# A nanobody against the helix and strand of a bacterial kinase domain

The surface this nanobody covered belongs to an acylglycerol kinase family protein from Parageobacillus toebii. It centred on a helical face of mixed polar and hydrophobic side chains, with a beta strand running alongside. Nothing was tested at the bench: the structures and all effects on binding are a model's predictions.

Target sequence: MKLYFIVNPAAKNGRCKKVWKRLEKVLRQKHISYEVFFTEKQGDGKRIARQIIESTSETAAIIAIGGNGTVHEIANGVFPFKHGIVGNIPAGTGNDFSRGIRIPNHPRK

Starting nanobody: QVQLQESGGGSVQPGGSLTLSCAASGYTSGILFMGWFRQAPGKENEGVAAIDIEYGDTTYADSVKGRFTISRDNAKDTVYLRMNSLKPEDTAIYYCASLSLSEGGYFADKYWGQGTQVTVSS

Residues are numbered sequentially along each chain, not by an antibody scheme. At the start, the nanobody's binding loops CDR1 and CDR2 lay against the helix, while CDR3 paired its backbone with the strand. Each candidate carried one or two swaps in the nanobody and was compared with the reference, the best design up to that point.

## CDR1 and CDR2 on the helical face

The first candidate changed phenylalanine 33 to leucine in CDR1, and it was far more likely to bind, by the model. Like the ring before it, the leucine rested against the target's Ala75, Asn76 and Phe79. Nearby, the binder's Leu99 gained contact with target Val86, while its Leu32 lost target Val71. The smaller, more flexible side chain may have let the surfaces settle together better. This design became the reference.

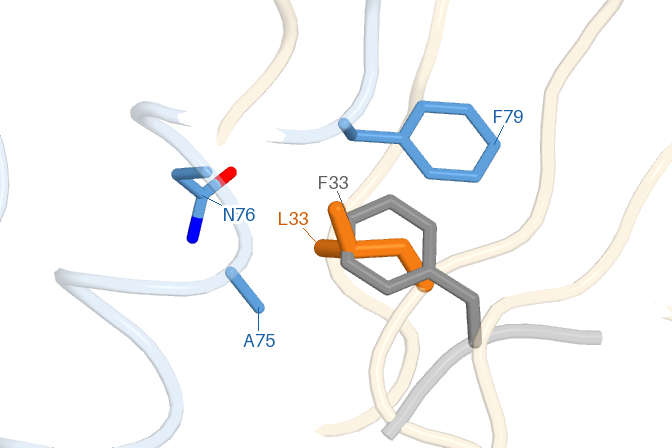
Phenylalanine 33 to leucine, with the old side chain in gray, the new one in orange and the target's Ala75, Asn76 and Phe79 in blue. In every panel, a dashed line is a polar contact in that particular model; only those that persist from model to model count as bonds in the text.

Aspartate 52 to tyrosine in CDR2, together with aspartate 109 to alanine in CDR3, had a strongly negative predicted effect. The binder's Asp52 had hydrogen-bonded to target His72 and Asn76, and its Asp109 had formed a salt bridge with target Arg108. With both carboxylates gone, the model could not place the nanobody reliably, and neither swap could be singled out.

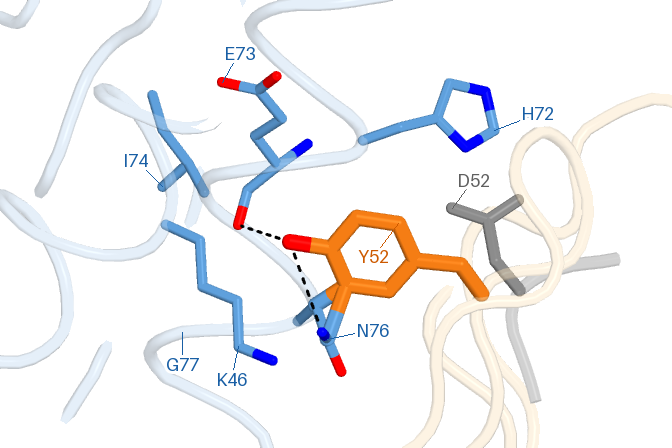
Aspartate 52 to tyrosine, among target residues including His72, Glu73 and Asn76.

With leucine 33 to arginine, the design performed about as well as the reference in silico. Arginine still lay against the target's Ala75 and Phe79 and added a hydrogen bond to its Asn76, while other contacts came and went. Its flexible hydrocarbon stem probably stood in for leucine. The reference kept Leu33.

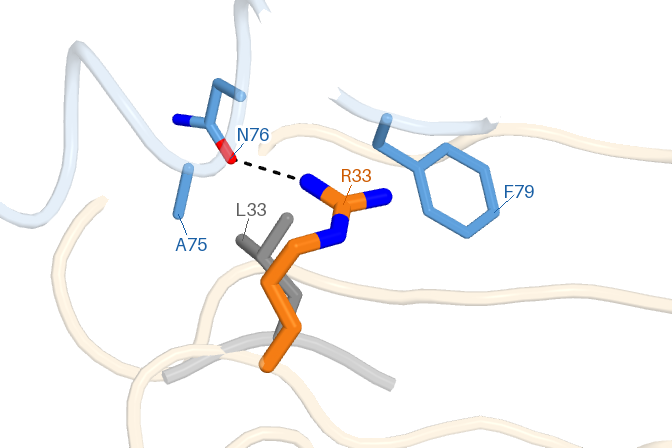
Leucine 33 to arginine, beside the target's Ala75, Asn76 and Phe79.

Two CDR2 swaps, aspartate 52 to glutamate and tyrosine 55 to arginine, had a roughly neutral predicted effect. Glutamate touched target His72 and Asn76 without aspartate's hydrogen bonds. Arginine gave up tyrosine's contacts with target Asn68 and His72 for contact with Gln42 and a salt bridge to Glu73. The nanobody shifted, and its Asp57 paired with target Lys46. New charge pairs may have offset the lost hydrogen bonds, but neither swap was kept.

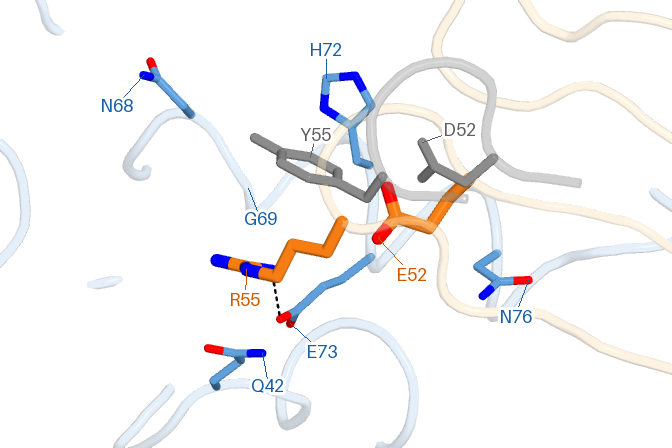
Aspartate 52 to glutamate and tyrosine 55 to arginine, with the target's Gln42, Asn68, His72, Glu73 and Asn76.

## Side chains between the helix and the strand

A candidate combining tyrosine 55 to lysine with leucine 99 to phenylalanine, in CDR3, underperformed badly in silico. The lysine only grazed target Gln42, losing tyrosine's hold on target Asn68 and His72. The phenylalanine retained leucine's contacts with target Ala75, Phe79 and Val86 and also reached Val78. Either the lost tyrosine or crowding by the new ring could have been responsible.

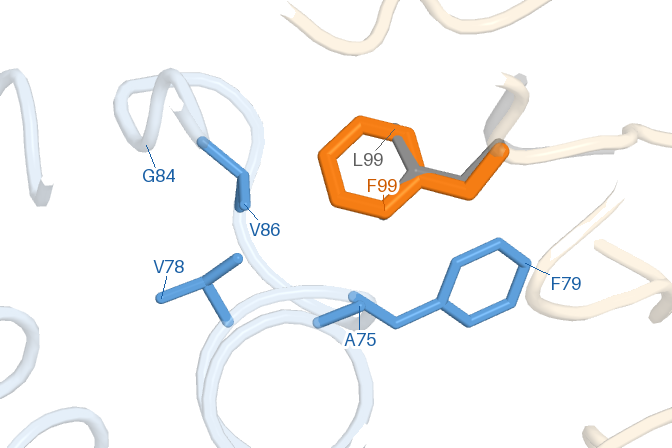
Leucine 99 to phenylalanine, near the target's Ala75, Val78, Phe79 and Val86.

Changing leucine 101 to asparagine in CDR3 made the nanobody less likely to bind, by the model. Leucine had just brushed target Asn88, and asparagine found no lasting partner. The binder's Leu32 also lost target Ala75, although its Glu54 gained a hydrogen bond to target His72. A small polar side chain seemingly had less to offer beside the strand than a hydrophobic one.

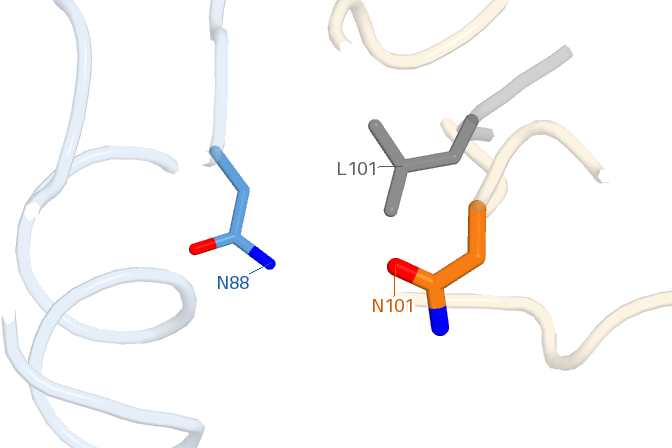
Leucine 101 to asparagine, next to the target's Asn88.

For leucine 32 to arginine in CDR1, the predicted effect was large and negative. Leucine had sat against the target's His72 and Ala75, and with arginine no dependable arrangement of the complex emerged. A long, charged side chain was plausibly hard to accommodate there.

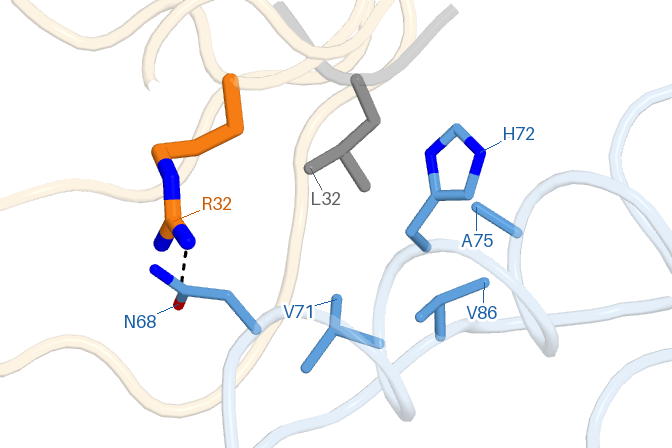
Leucine 32 to arginine, with target residues including Val71, His72 and Ala75.

At the same position, leucine 32 to phenylalanine left the design much less likely to bind, by the model. The ring preserved the contacts with target His72 and Ala75, but the binder's Leu99 came away from target Ala75 and Val86. Taken with the arginine result, this suggested limited room, even for a hydrophobic replacement.

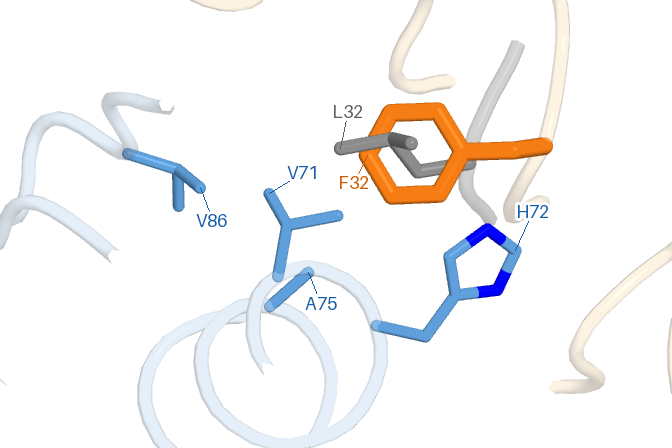
Leucine 32 to phenylalanine, beside the target's Val71, His72, Ala75 and Val86.

Leucine 101 to phenylalanine and aspartate 109 to lysine, both in CDR3, together outperformed the reference in silico. Where leucine had scarcely reached target Asn88, the ring lay against target Val71, Gly87 and Asn88. The lysine lost aspartate's salt bridge to target Arg108 and made no stable contact of its own. The binder's Glu54 gained hydrogen bonds to target Asn68 and His72, and its Phe107 traded target Pro104 for Phe97. Better filling of the space between helix and strand was a plausible cause, though neither swap was tried alone. Both were carried into the new reference.

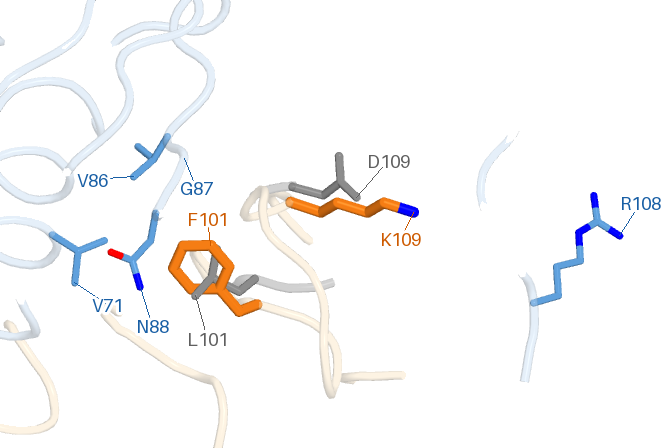
Leucine 101 to phenylalanine and aspartate 109 to lysine, with the target's Val71, Gly87, Asn88 and Arg108.

## Around the target's Asn68 and Phe79

Isoleucine 53 to proline with glutamate 54 to lysine, in CDR2, left the nanobody about as likely to bind, by the model. Neither residue at position 53 engaged the target consistently. Lysine leaned on target His72 in place of glutamate's hydrogen bonds to Asn68 and His72, while the binder's Asn45 gained a backbone hydrogen bond to target Lys82. The glutamate's bonds thus appeared replaceable in this setting. The reference was unchanged.

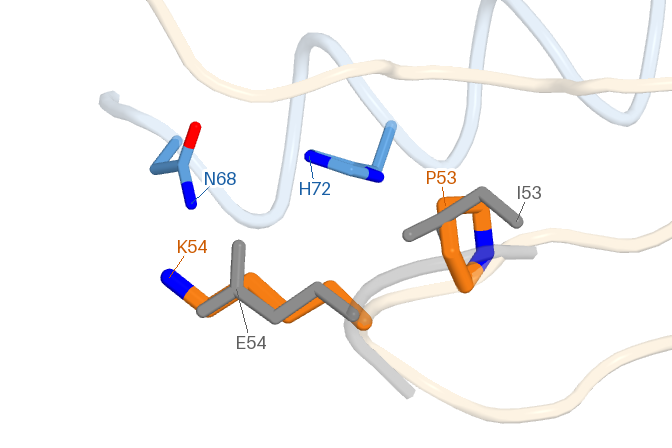
Isoleucine 53 to proline and glutamate 54 to lysine, near the target's Asn68 and His72.

Pairing leucine 33 to tyrosine with tyrosine 106 to arginine, in CDR3, had a sharply negative predicted effect. The binder's Leu33 had covered target Ala75, Asn76 and Phe79. Its Tyr106 had joined backbones with target Asn88 through a hydrogen bond and laid its ring on target Pro90 and Phe97. The modelled complex was too uncertain to show which change mattered.

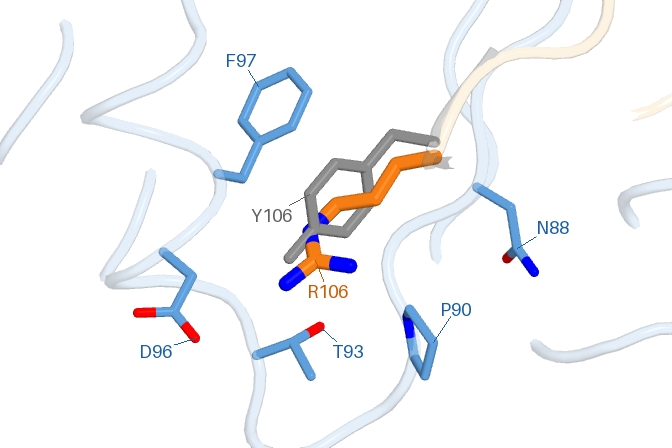
Tyrosine 106 to arginine, among target residues including Asn88, Pro90 and Phe97.

The candidate with aspartate 52 to proline and leucine 99 to phenylalanine underperformed by a wide margin in silico. Proline touched target Asn76 but could not reproduce aspartate's hydrogen bonds. The binder's Glu54 lost its bonds to target Asn68 and His72, and its Tyr55 exchanged a bond to target Asn68 for a backbone bond with target Asn76. The phenylalanine again reached target Val78. A disturbed CDR2 network, an oversized ring or both may have been at fault.

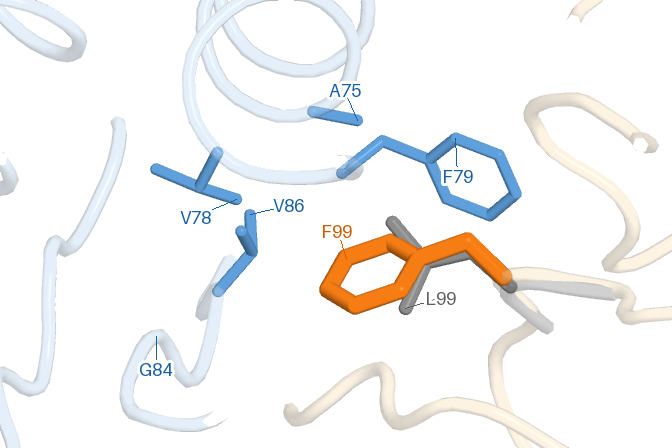
Leucine 99 to phenylalanine, with the target's Ala75, Val78, Phe79, Gly84 and Val86.

When glutamate 54 to aspartate came with leucine 99 to glycine, binding was far less likely, by the model. Aspartate maintained the hydrogen bonds to target Asn68 and His72, whereas glycine lost leucine's packing against target Ala75, Phe79 and Val86. The binder's Lys110 also stopped resting on target Phe79. The contacts pointed toward a hydrophobic gap left by glycine, although the pairing left that unproven.

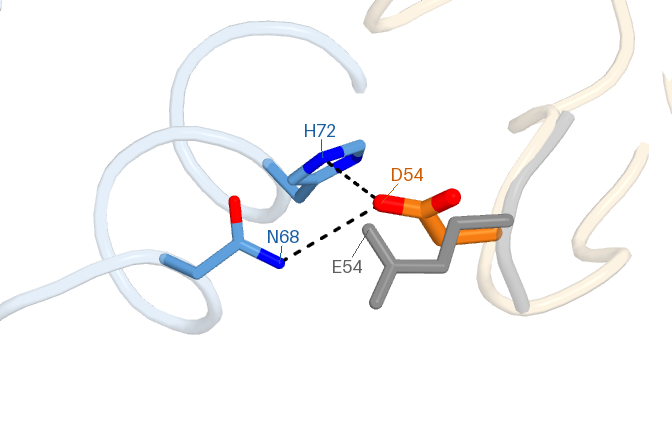
Glutamate 54 to aspartate, beside the target's Asn68 and His72.

The predicted effect of leucine 33 to alanine plus glutamate 54 to lysine was strongly negative. Alanine reached target Phe79 but no longer Ala75 or Asn76, and lysine again touched target His72 without glutamate's hydrogen bonds. The binder's Tyr55 and Phe107 lost target Asn68 and Phe97, respectively. Because this lysine had been tolerated in another pairing, the short alanine seemed the likelier cause.

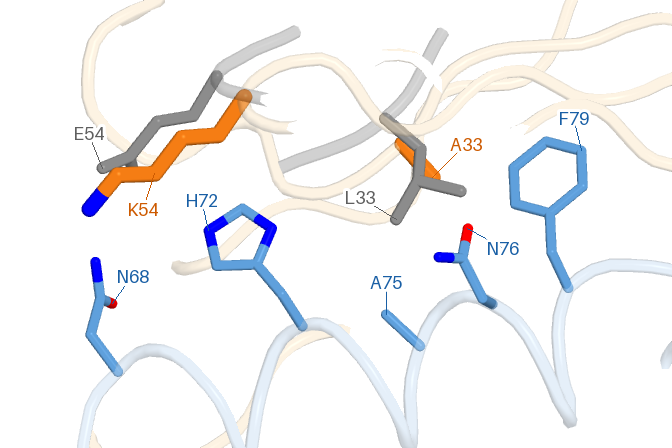
Leucine 33 to alanine and glutamate 54 to lysine, with the target's Asn68, His72, Ala75, Asn76 and Phe79.

On its own, leucine 33 to tyrosine greatly underperformed the reference in silico. Leucine's fit against target Ala75, Asn76 and Phe79 gave way to a complex the model could not settle. This swap was therefore enough to account for the earlier result with binder Arg106, whose own effect remained unknown. As with the starting phenylalanine, a rigid ring seemed to suit this spot poorly.

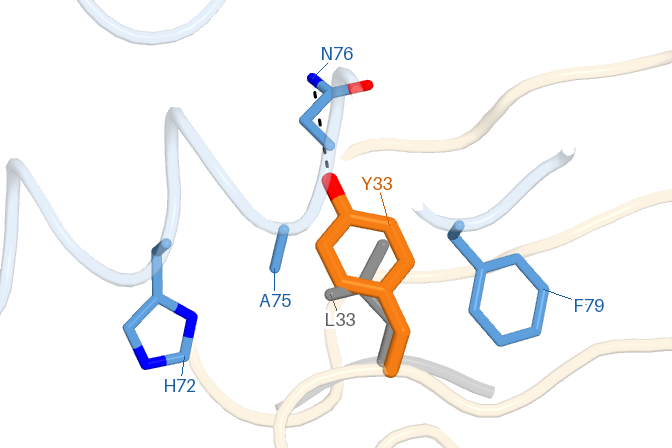
Leucine 33 to tyrosine, near the target's His72, Ala75, Asn76 and Phe79.

Threonine 59 to tryptophan in CDR2 had essentially no predicted effect. Threonine had lightly touched target Lys46, and tryptophan lay on target Pro80 instead. That contact at the rim apparently added little, and the swap was not kept.

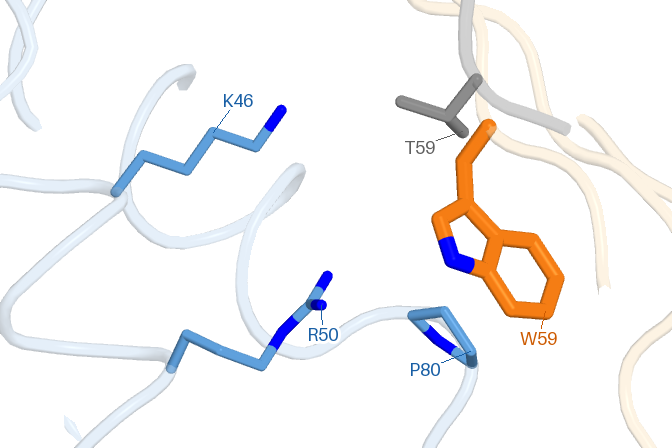
Threonine 59 to tryptophan, with the target's Lys46, Arg50 and Pro80.

## The whole interface

The best design overall carried phenylalanine 33 to leucine, leucine 101 to phenylalanine and aspartate 109 to lysine. By the model, it was far more likely to bind than the starting nanobody, though confidence in its predicted interface was only moderate.

Final nanobody: QVQLQESGGGSVQPGGSLTLSCAASGYTSGILLMGWFRQAPGKENEGVAAIDIEYGDTTYADSVKGRFTISRDNAKDTVYLRMNSLKPEDTAIYYCASLSFSEGGYFAKKYWGQGTQVTVSS

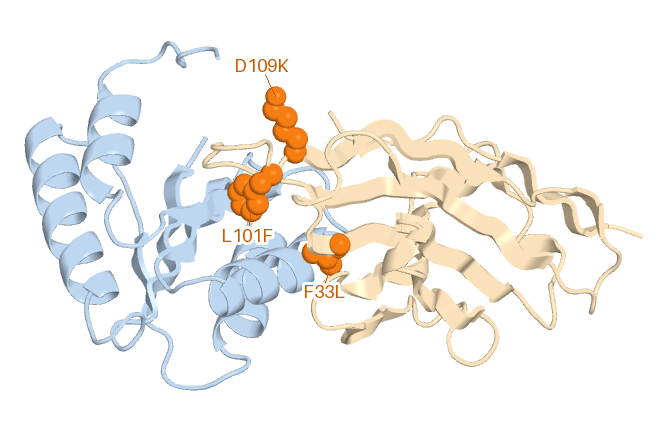
The final complex, with the target in pale blue, the binder in pale orange and the side chains that differ from the start as orange spheres.

Over the target's Ala75 and Phe79, the predictions favored medium-sized hydrophobic side chains, with leucine at binder positions 33 and 99 and at neighboring position 32. Flexible arginine was also tolerated at 33. Toward the target's Asn68, His72 and Asn76, they favored polar partners, supplied by the binder's Asp52, Tyr55 and more replaceable Glu54. Along the strand, the preferred design paired the backbones of its Tyr106 and Ala108 with the target and packed its Phe101, Tyr106 and Phe107 rings alongside, with Phe101 supported only in combination with Lys109.

The predictions argued against aromatic rings at binder position 33, arginine or phenylalanine at 32, and asparagine at 101. Less directly, since these came in pairs, they also disfavored shrinking 33 to alanine, making 99 much larger or smaller, and removing CDR2's hydrogen bonds at 52 or 55 without supplying new charge pairs.